Client: What stands out at this site on the DUF6318 domain-containing protein from an unclassified Aeromicrobium?

Consultant: A lysine on a target helix, held between two aspartates of the starting nanobody. All structures and binding changes here are computed, not measured.

Client: The target sequence is: MPPQASEDSPEGAAAFVKHYVDVFNYAAATGDVDELSRLSSPDCEGCQKYASKFRAIYSGGDRIAEKLWTLSDSDLLISRHMRVTAVINVNKGHGQTQPYKFNFDLPNEAPFVVEQLTLEETS

The starting nanobody is: QVQLVETGGGLVQTGGSLRLSCKASGRTDGRYAMGWFRQAPGKERDFVAKINWSGSSTTYADSVKGRFTISRDNASNMVYLLMNNLKPEDTAVYYCAADESDLPLFYYASAYDYWGQGTQVTVSS

Consultant: Numbering each chain sequentially, rather than by an antibody scheme, that lysine is K53. The binder's CDR3 covers its helix, while CDR2 meets the strands carrying the target's K92 and Y100. This design is our first reference.

Client: Take S54R+P104A+Y107I. Binder S54 grazes target E121, P104 rests on Y100 and L119, and Y107 hydrogen-bonds to E66 and lies against K92, G93 and H94. Does binding drop?

Consultant: No, it is predicted to hold steady, so the reference stays. R54 forms a salt bridge with E121, but A104 only brushes the target and I107 keeps just H94. Gains and losses may cancel.

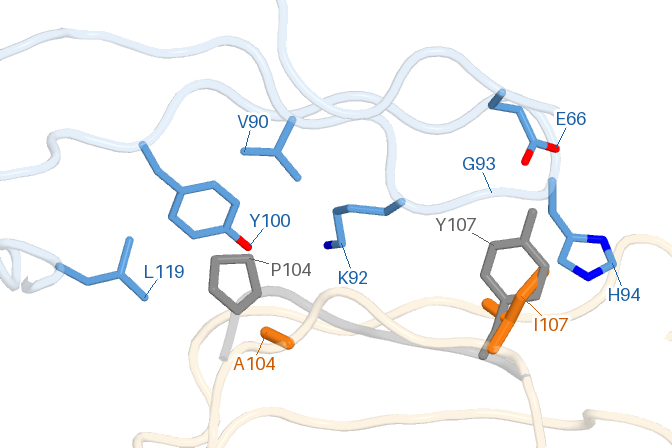
Y107I and P104A near target E66, H94, Y100 and L119, with old side chains gray, new ones orange and target residues blue. Only one of the repeated predictions is pictured each time, with dashes for its possible hydrogen bonds; only those that persist from model to model count as bonds in the text.

Client: Would L103Y+Y107W+Y108N be a step backward? Besides Y107, it replaces binder L103, on target K49 and Y50, and Y108, which touches I57, D62 and I64 and hydrogen-bonds to E66.

Consultant: Yes, predicted binding worsens, and no reliable pose emerges. Losing both hydrogen-bonding tyrosines could matter, but the three mutations can't be separated.

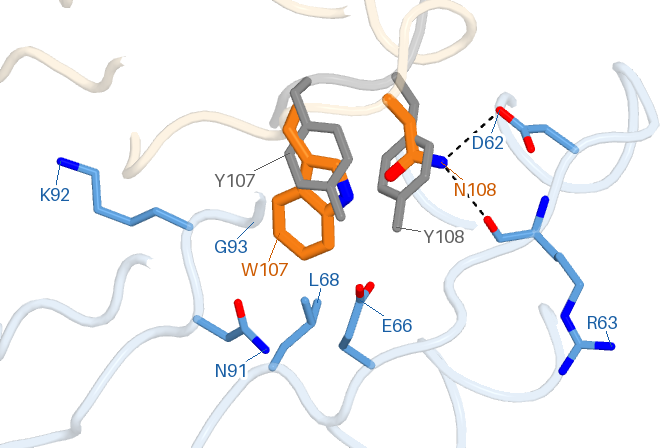
Y107W and Y108N near target D62, E66 and K92.

Client: D99F+Y107G+S110P also changes Y107. Binder D99 pairs with target K53, and S110 touches I57 and hydrogen-bonds to D62. Stronger or weaker?

Consultant: Much weaker, by prediction, with the pose uncertain. Phenylalanine can't form the salt bridge, and glycine and proline may together reshape the loop.

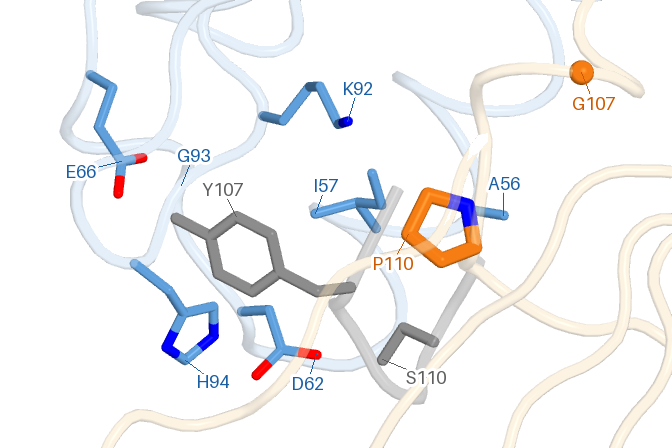
Y107G and S110P laid onto the reference pose, near target I57, D62 and E66.

Client: Judge L103M+S110K, replacing the binder's leucine on target K49 and Y50 and its serine beside I57 and D62. Does binding fall?

Consultant: Yes, the prediction has it falling, without a dependable pose. Methionine is a mild substitution, so I suspect the long lysine fits poorly where serine sat.

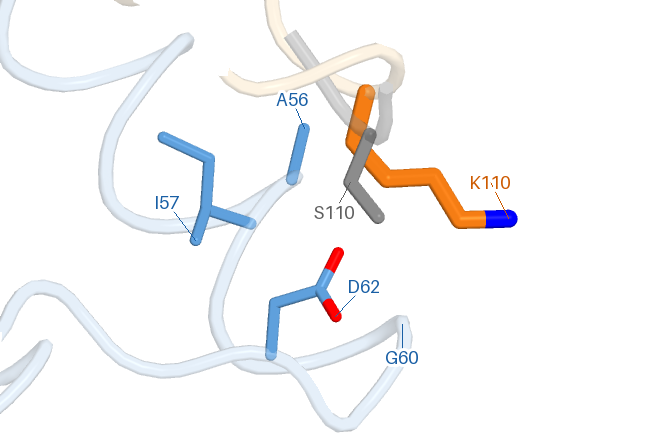
S110K beside target A56, I57 and D62.

Client: T59R+E100R+S110K changes that serine again. Binder T59 skims target K92, G93 and Q96, while E100 has no lasting contact. A step backward?

Consultant: Yes, modelled binding worsens and the pose is unresolved. S110K recurs, adding to my suspicion, though so much extra positive charge may also suit a lysine-rich site badly.

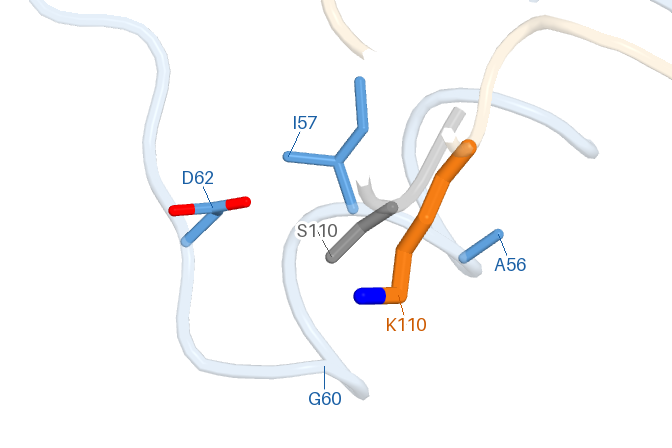
S110K with target I57, G60 and D62.

Client: In F106M+Y107R, binder F106 starts against target Y50, K53, F54 and I57, and Y107 is bonded to E66. Would you call the result stronger or weaker?

Consultant: Neither; it is predicted to be comparable, and the reference stands. M106 has no stable contact, but R107 forms a salt bridge with E66, and binder P104 and L105 pick up V90 and F54. Those gains seem to cover for the missing ring.

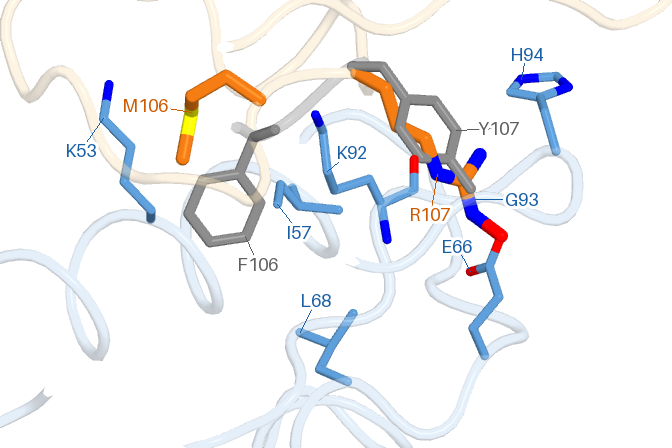
Y107R and F106M near target K53, I57 and E66.

Client: Consider S101K+L103M+P104L. Binder S101 touches target K49, L103 touches K49 and Y50, and P104 sits on Y100 and L119. Does binding drop?

Consultant: No, it climbs sharply in the prediction, and this becomes the reference. K101 pairs with target E45. M103 adds K53 and a backbone hydrogen bond to Y50, and L104 spreads across V90, Y100, F102 and L119. Binder E100 gains a salt bridge with K49 and L105 meets K53 and F54, although some CDR2 and framework contacts go. Fuller filling of the hydrophobic patch is a plausible reason, but the mutations share the credit.

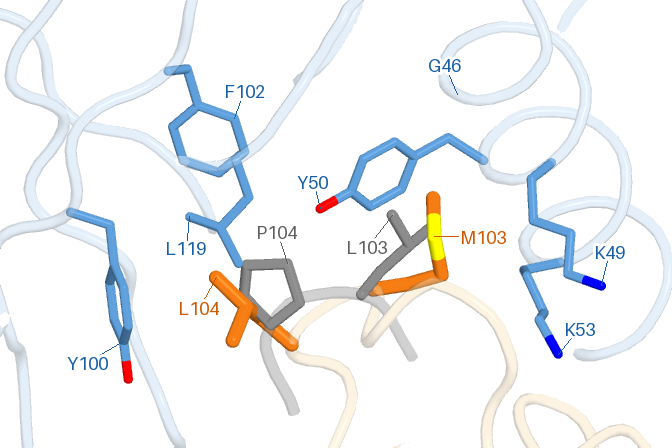
P104L and L103M among target K49, Y50, Y100, F102 and L119.

Client: From this new reference, would L104M+A111V be a step backward? Binder L104 covers that patch, and the backbone of A111 hydrogen-bonds to target K53.

Consultant: Yes, a large one by prediction, leaving no trustworthy pose. Methionine may fit the patch less snugly, or the branched valine may disturb the backbone near K53.

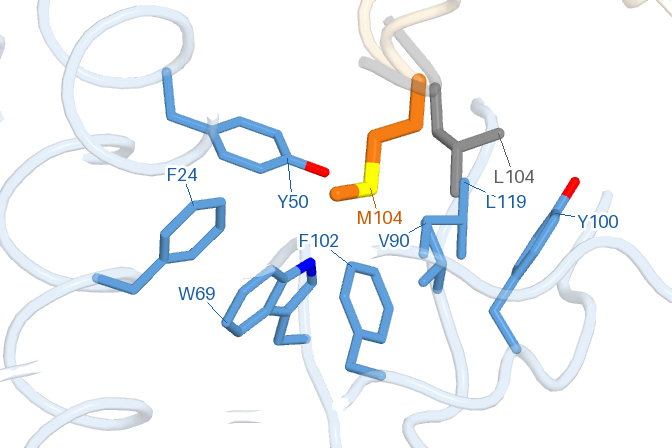
L104M among target Y50, V90, Y100 and F102.

Client: K101F+L104G+F106L replaces the binder's lysine paired with target E45, its leucine on the patch, and F106, now against K92. Stronger or weaker?

Consultant: Far weaker, as modelled, and the pose moves. F101 lies on target G46 and K49, G104 only skims the strands, and L106 holds no contact. Binder D102 pairs with target K92, but binder K50 also approaches that like charge. Emptying the patch probably contributes.

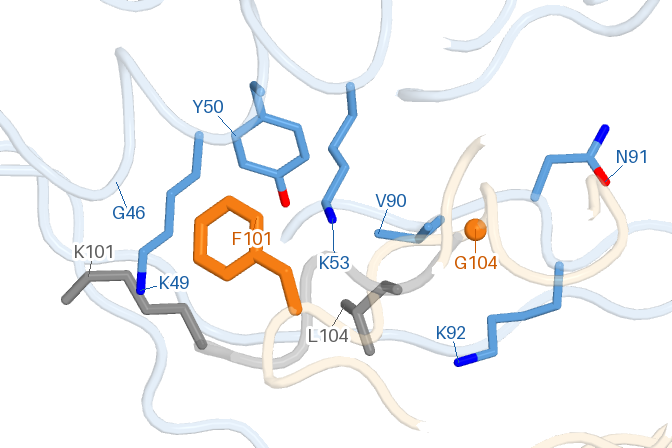
L104G and K101F near target G46, K49, V90 and K92.

Client: Judge S57Y+M103E. Binder S57 brushes target Y100, and M103 lies along K49, Y50 and K53. Does binding decline?

Consultant: Yes, the predicted decline is steep, with no settled pose. Glutamate might seem suited to two lysines, but this position probably needs nonpolar contact with their stems and Y50. The bulky Y57 could also interfere.

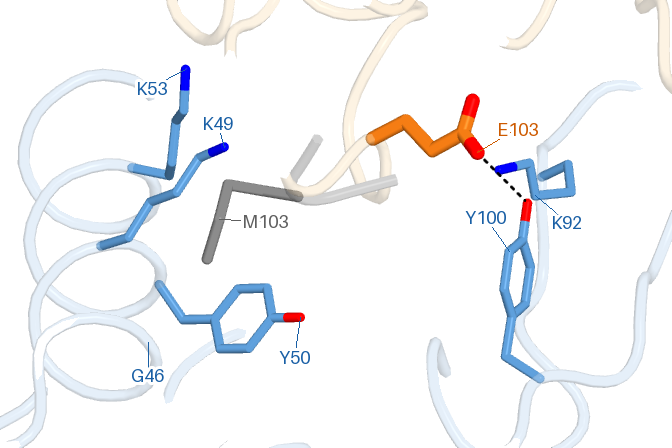
M103E near target K49, Y50 and K53.

Client: M103L+L104P+S110G restores the binder's original residues on target Y50 and the patch, and trims S110, now against A56 and I57. Is that a step backward?

Consultant: Yes, computed binding worsens greatly and no clear pose remains. That fits M103 and L104 contributing to the earlier gain, though glycine may loosen the loop too.

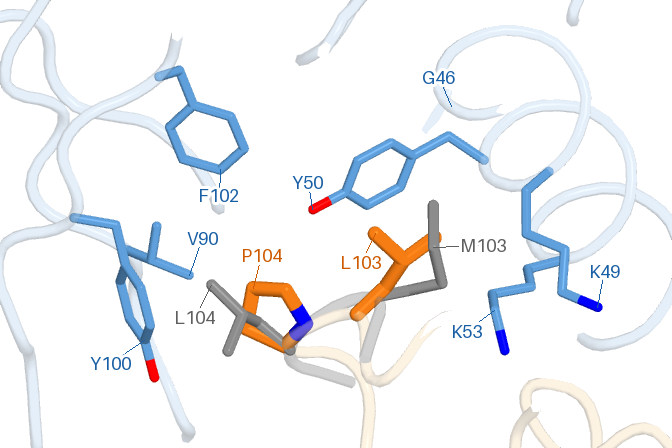
L104P and M103L near target Y50, K53, V90 and F102.

Client: M103A+L104I+S110N alters the same binder positions, on target Y50, the patch and I57. Stronger or weaker?

Consultant: Much weaker in the prediction, again with the pose in doubt. Alanine has little reach, and isoleucine branches closer to the backbone than leucine, so shape may matter as much as greasiness. Asparagine's part is unknown.

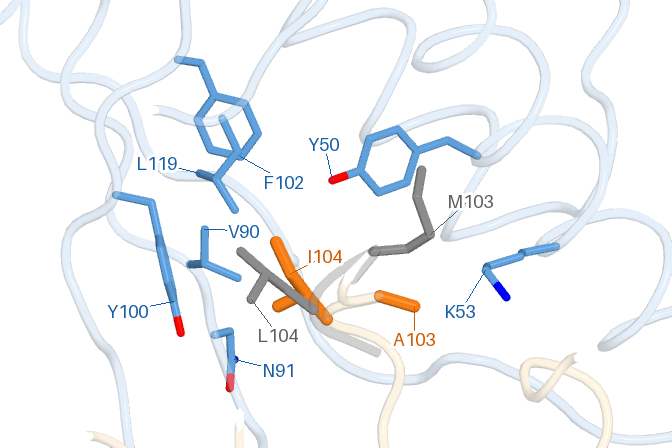
L104I and M103A near target Y50, V90, Y100 and F102.

Client: D99G+A111V changes two binder residues holding target K53, one by salt bridge and one through its backbone. Does binding drop?

Consultant: Yes, it is expected to drop heavily, and the pose is unreliable. Both variants with A111V fare badly, which casts suspicion on valine without isolating it.

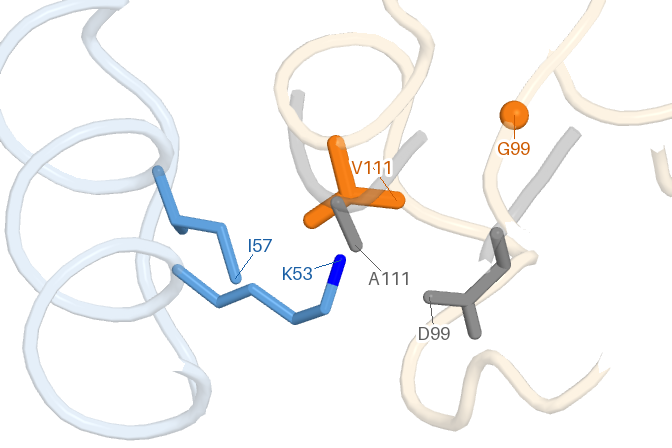
A111V and D99G beside target K53 and I57.

Client: Would K101F+M103L be a step backward? Binder K101 pairs with target E45, and M103 touches K49, Y50 and K53.

Consultant: Yes, predicted binding worsens greatly. F101 trades the salt bridge for contact with G46 and K49. L103 keeps Y50 and K53 but loses K49 and the hydrogen bond, and binder L104 slips off target F102. The loop seems to seat less well, even with L104 retained.

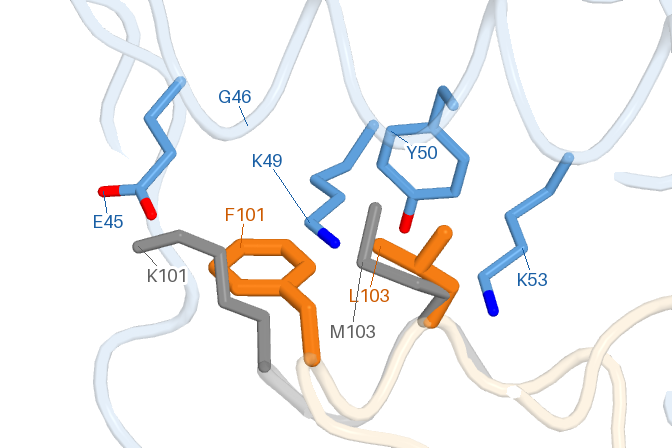
M103L and K101F near target E45, K49, Y50 and K53.

Client: D99T+Y107G replaces the binder's aspartate paired with target K53 and its tyrosine, now on K92 and H94. Stronger or weaker?

Consultant: Stronger, by prediction, making this the reference. Neither new residue has a stable contact, and the K101 salt bridge and M103 hydrogen bond disappear. However, binder F47 regains H94, S57 hydrogen-bonds to Q98, and the Y60 backbone bonds to Q96. Removing the tyrosine may let CDR2 and the framework settle closer. Both positions changed in earlier weaker variants, so the substitution and its context evidently matter.

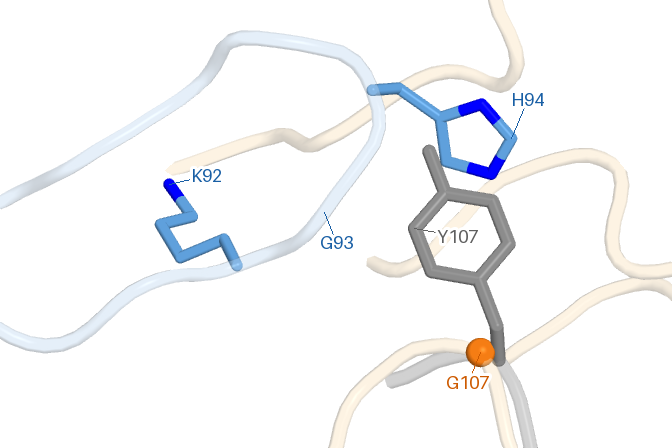
Y107G beside target K92, G93 and H94.

Client: Judge S54A+D113T. Binder S54 has no persistent contact, and D113 forms a salt bridge with target K53. Does binding drop?

Consultant: Yes, it drops sharply in the prediction, with no convincing pose. The likelier cause is D113T, which removes the remaining acidic partner of K53, although S54A isn't tested alone.

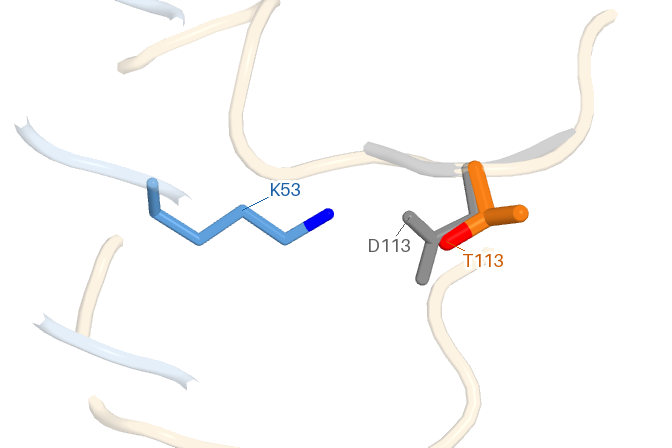
D113T laid onto the reference pose beside target K53.

Client: Which design is best overall?

Consultant: The one carrying D99T+S101K+L103M+P104L+Y107G, predicted to bind far better than the start, with a confidently modelled interface. Its sequence is: QVQLVETGGGLVQTGGSLRLSCKASGRTDGRYAMGWFRQAPGKERDFVAKINWSGSSTTYADSVKGRFTISRDNASNMVYLLMNNLKPEDTAVYYCAATEKDMLLFGYASAYDYWGQGTQVTVSS

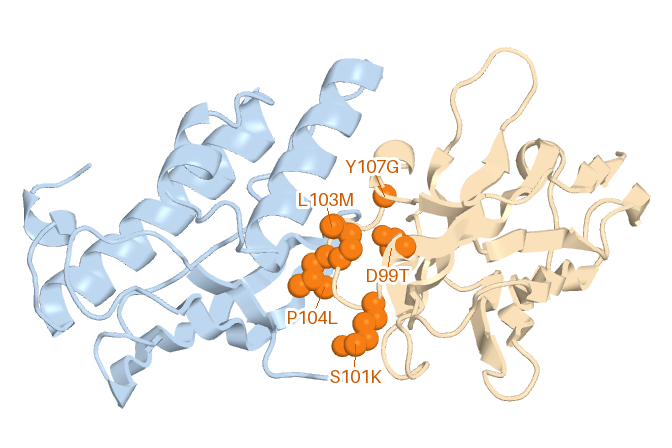
The whole final complex, with the target pale blue, the binder pale orange and side chains that differ from the start as orange spheres.

Client: So what does this target want from a binder?

Consultant: The predictions favor a hydrophobic CDR3 tip: methionine at 103 along target K49, Y50 and K53, leucine at 104 on V90, Y100, F102 and L119, and L105 against F54. Around it, they favor acidic partners for the helix lysines, binder E100 for K49 and D113 for K53, with Y108 and a small S110 against target I57. Binder S57, T59 and nearby framework residues supply hydrogen bonds along K92, H94, Q96 and Q98, while positions 99 and 107 need no direct contact.

They lean against shrinking or reshaping binder 104, acid at 103, phenylalanine at 101, lysine at 110, valine at 111, and leaving target K53 without an acidic partner. Every variant combines mutations, so each preference remains an inference.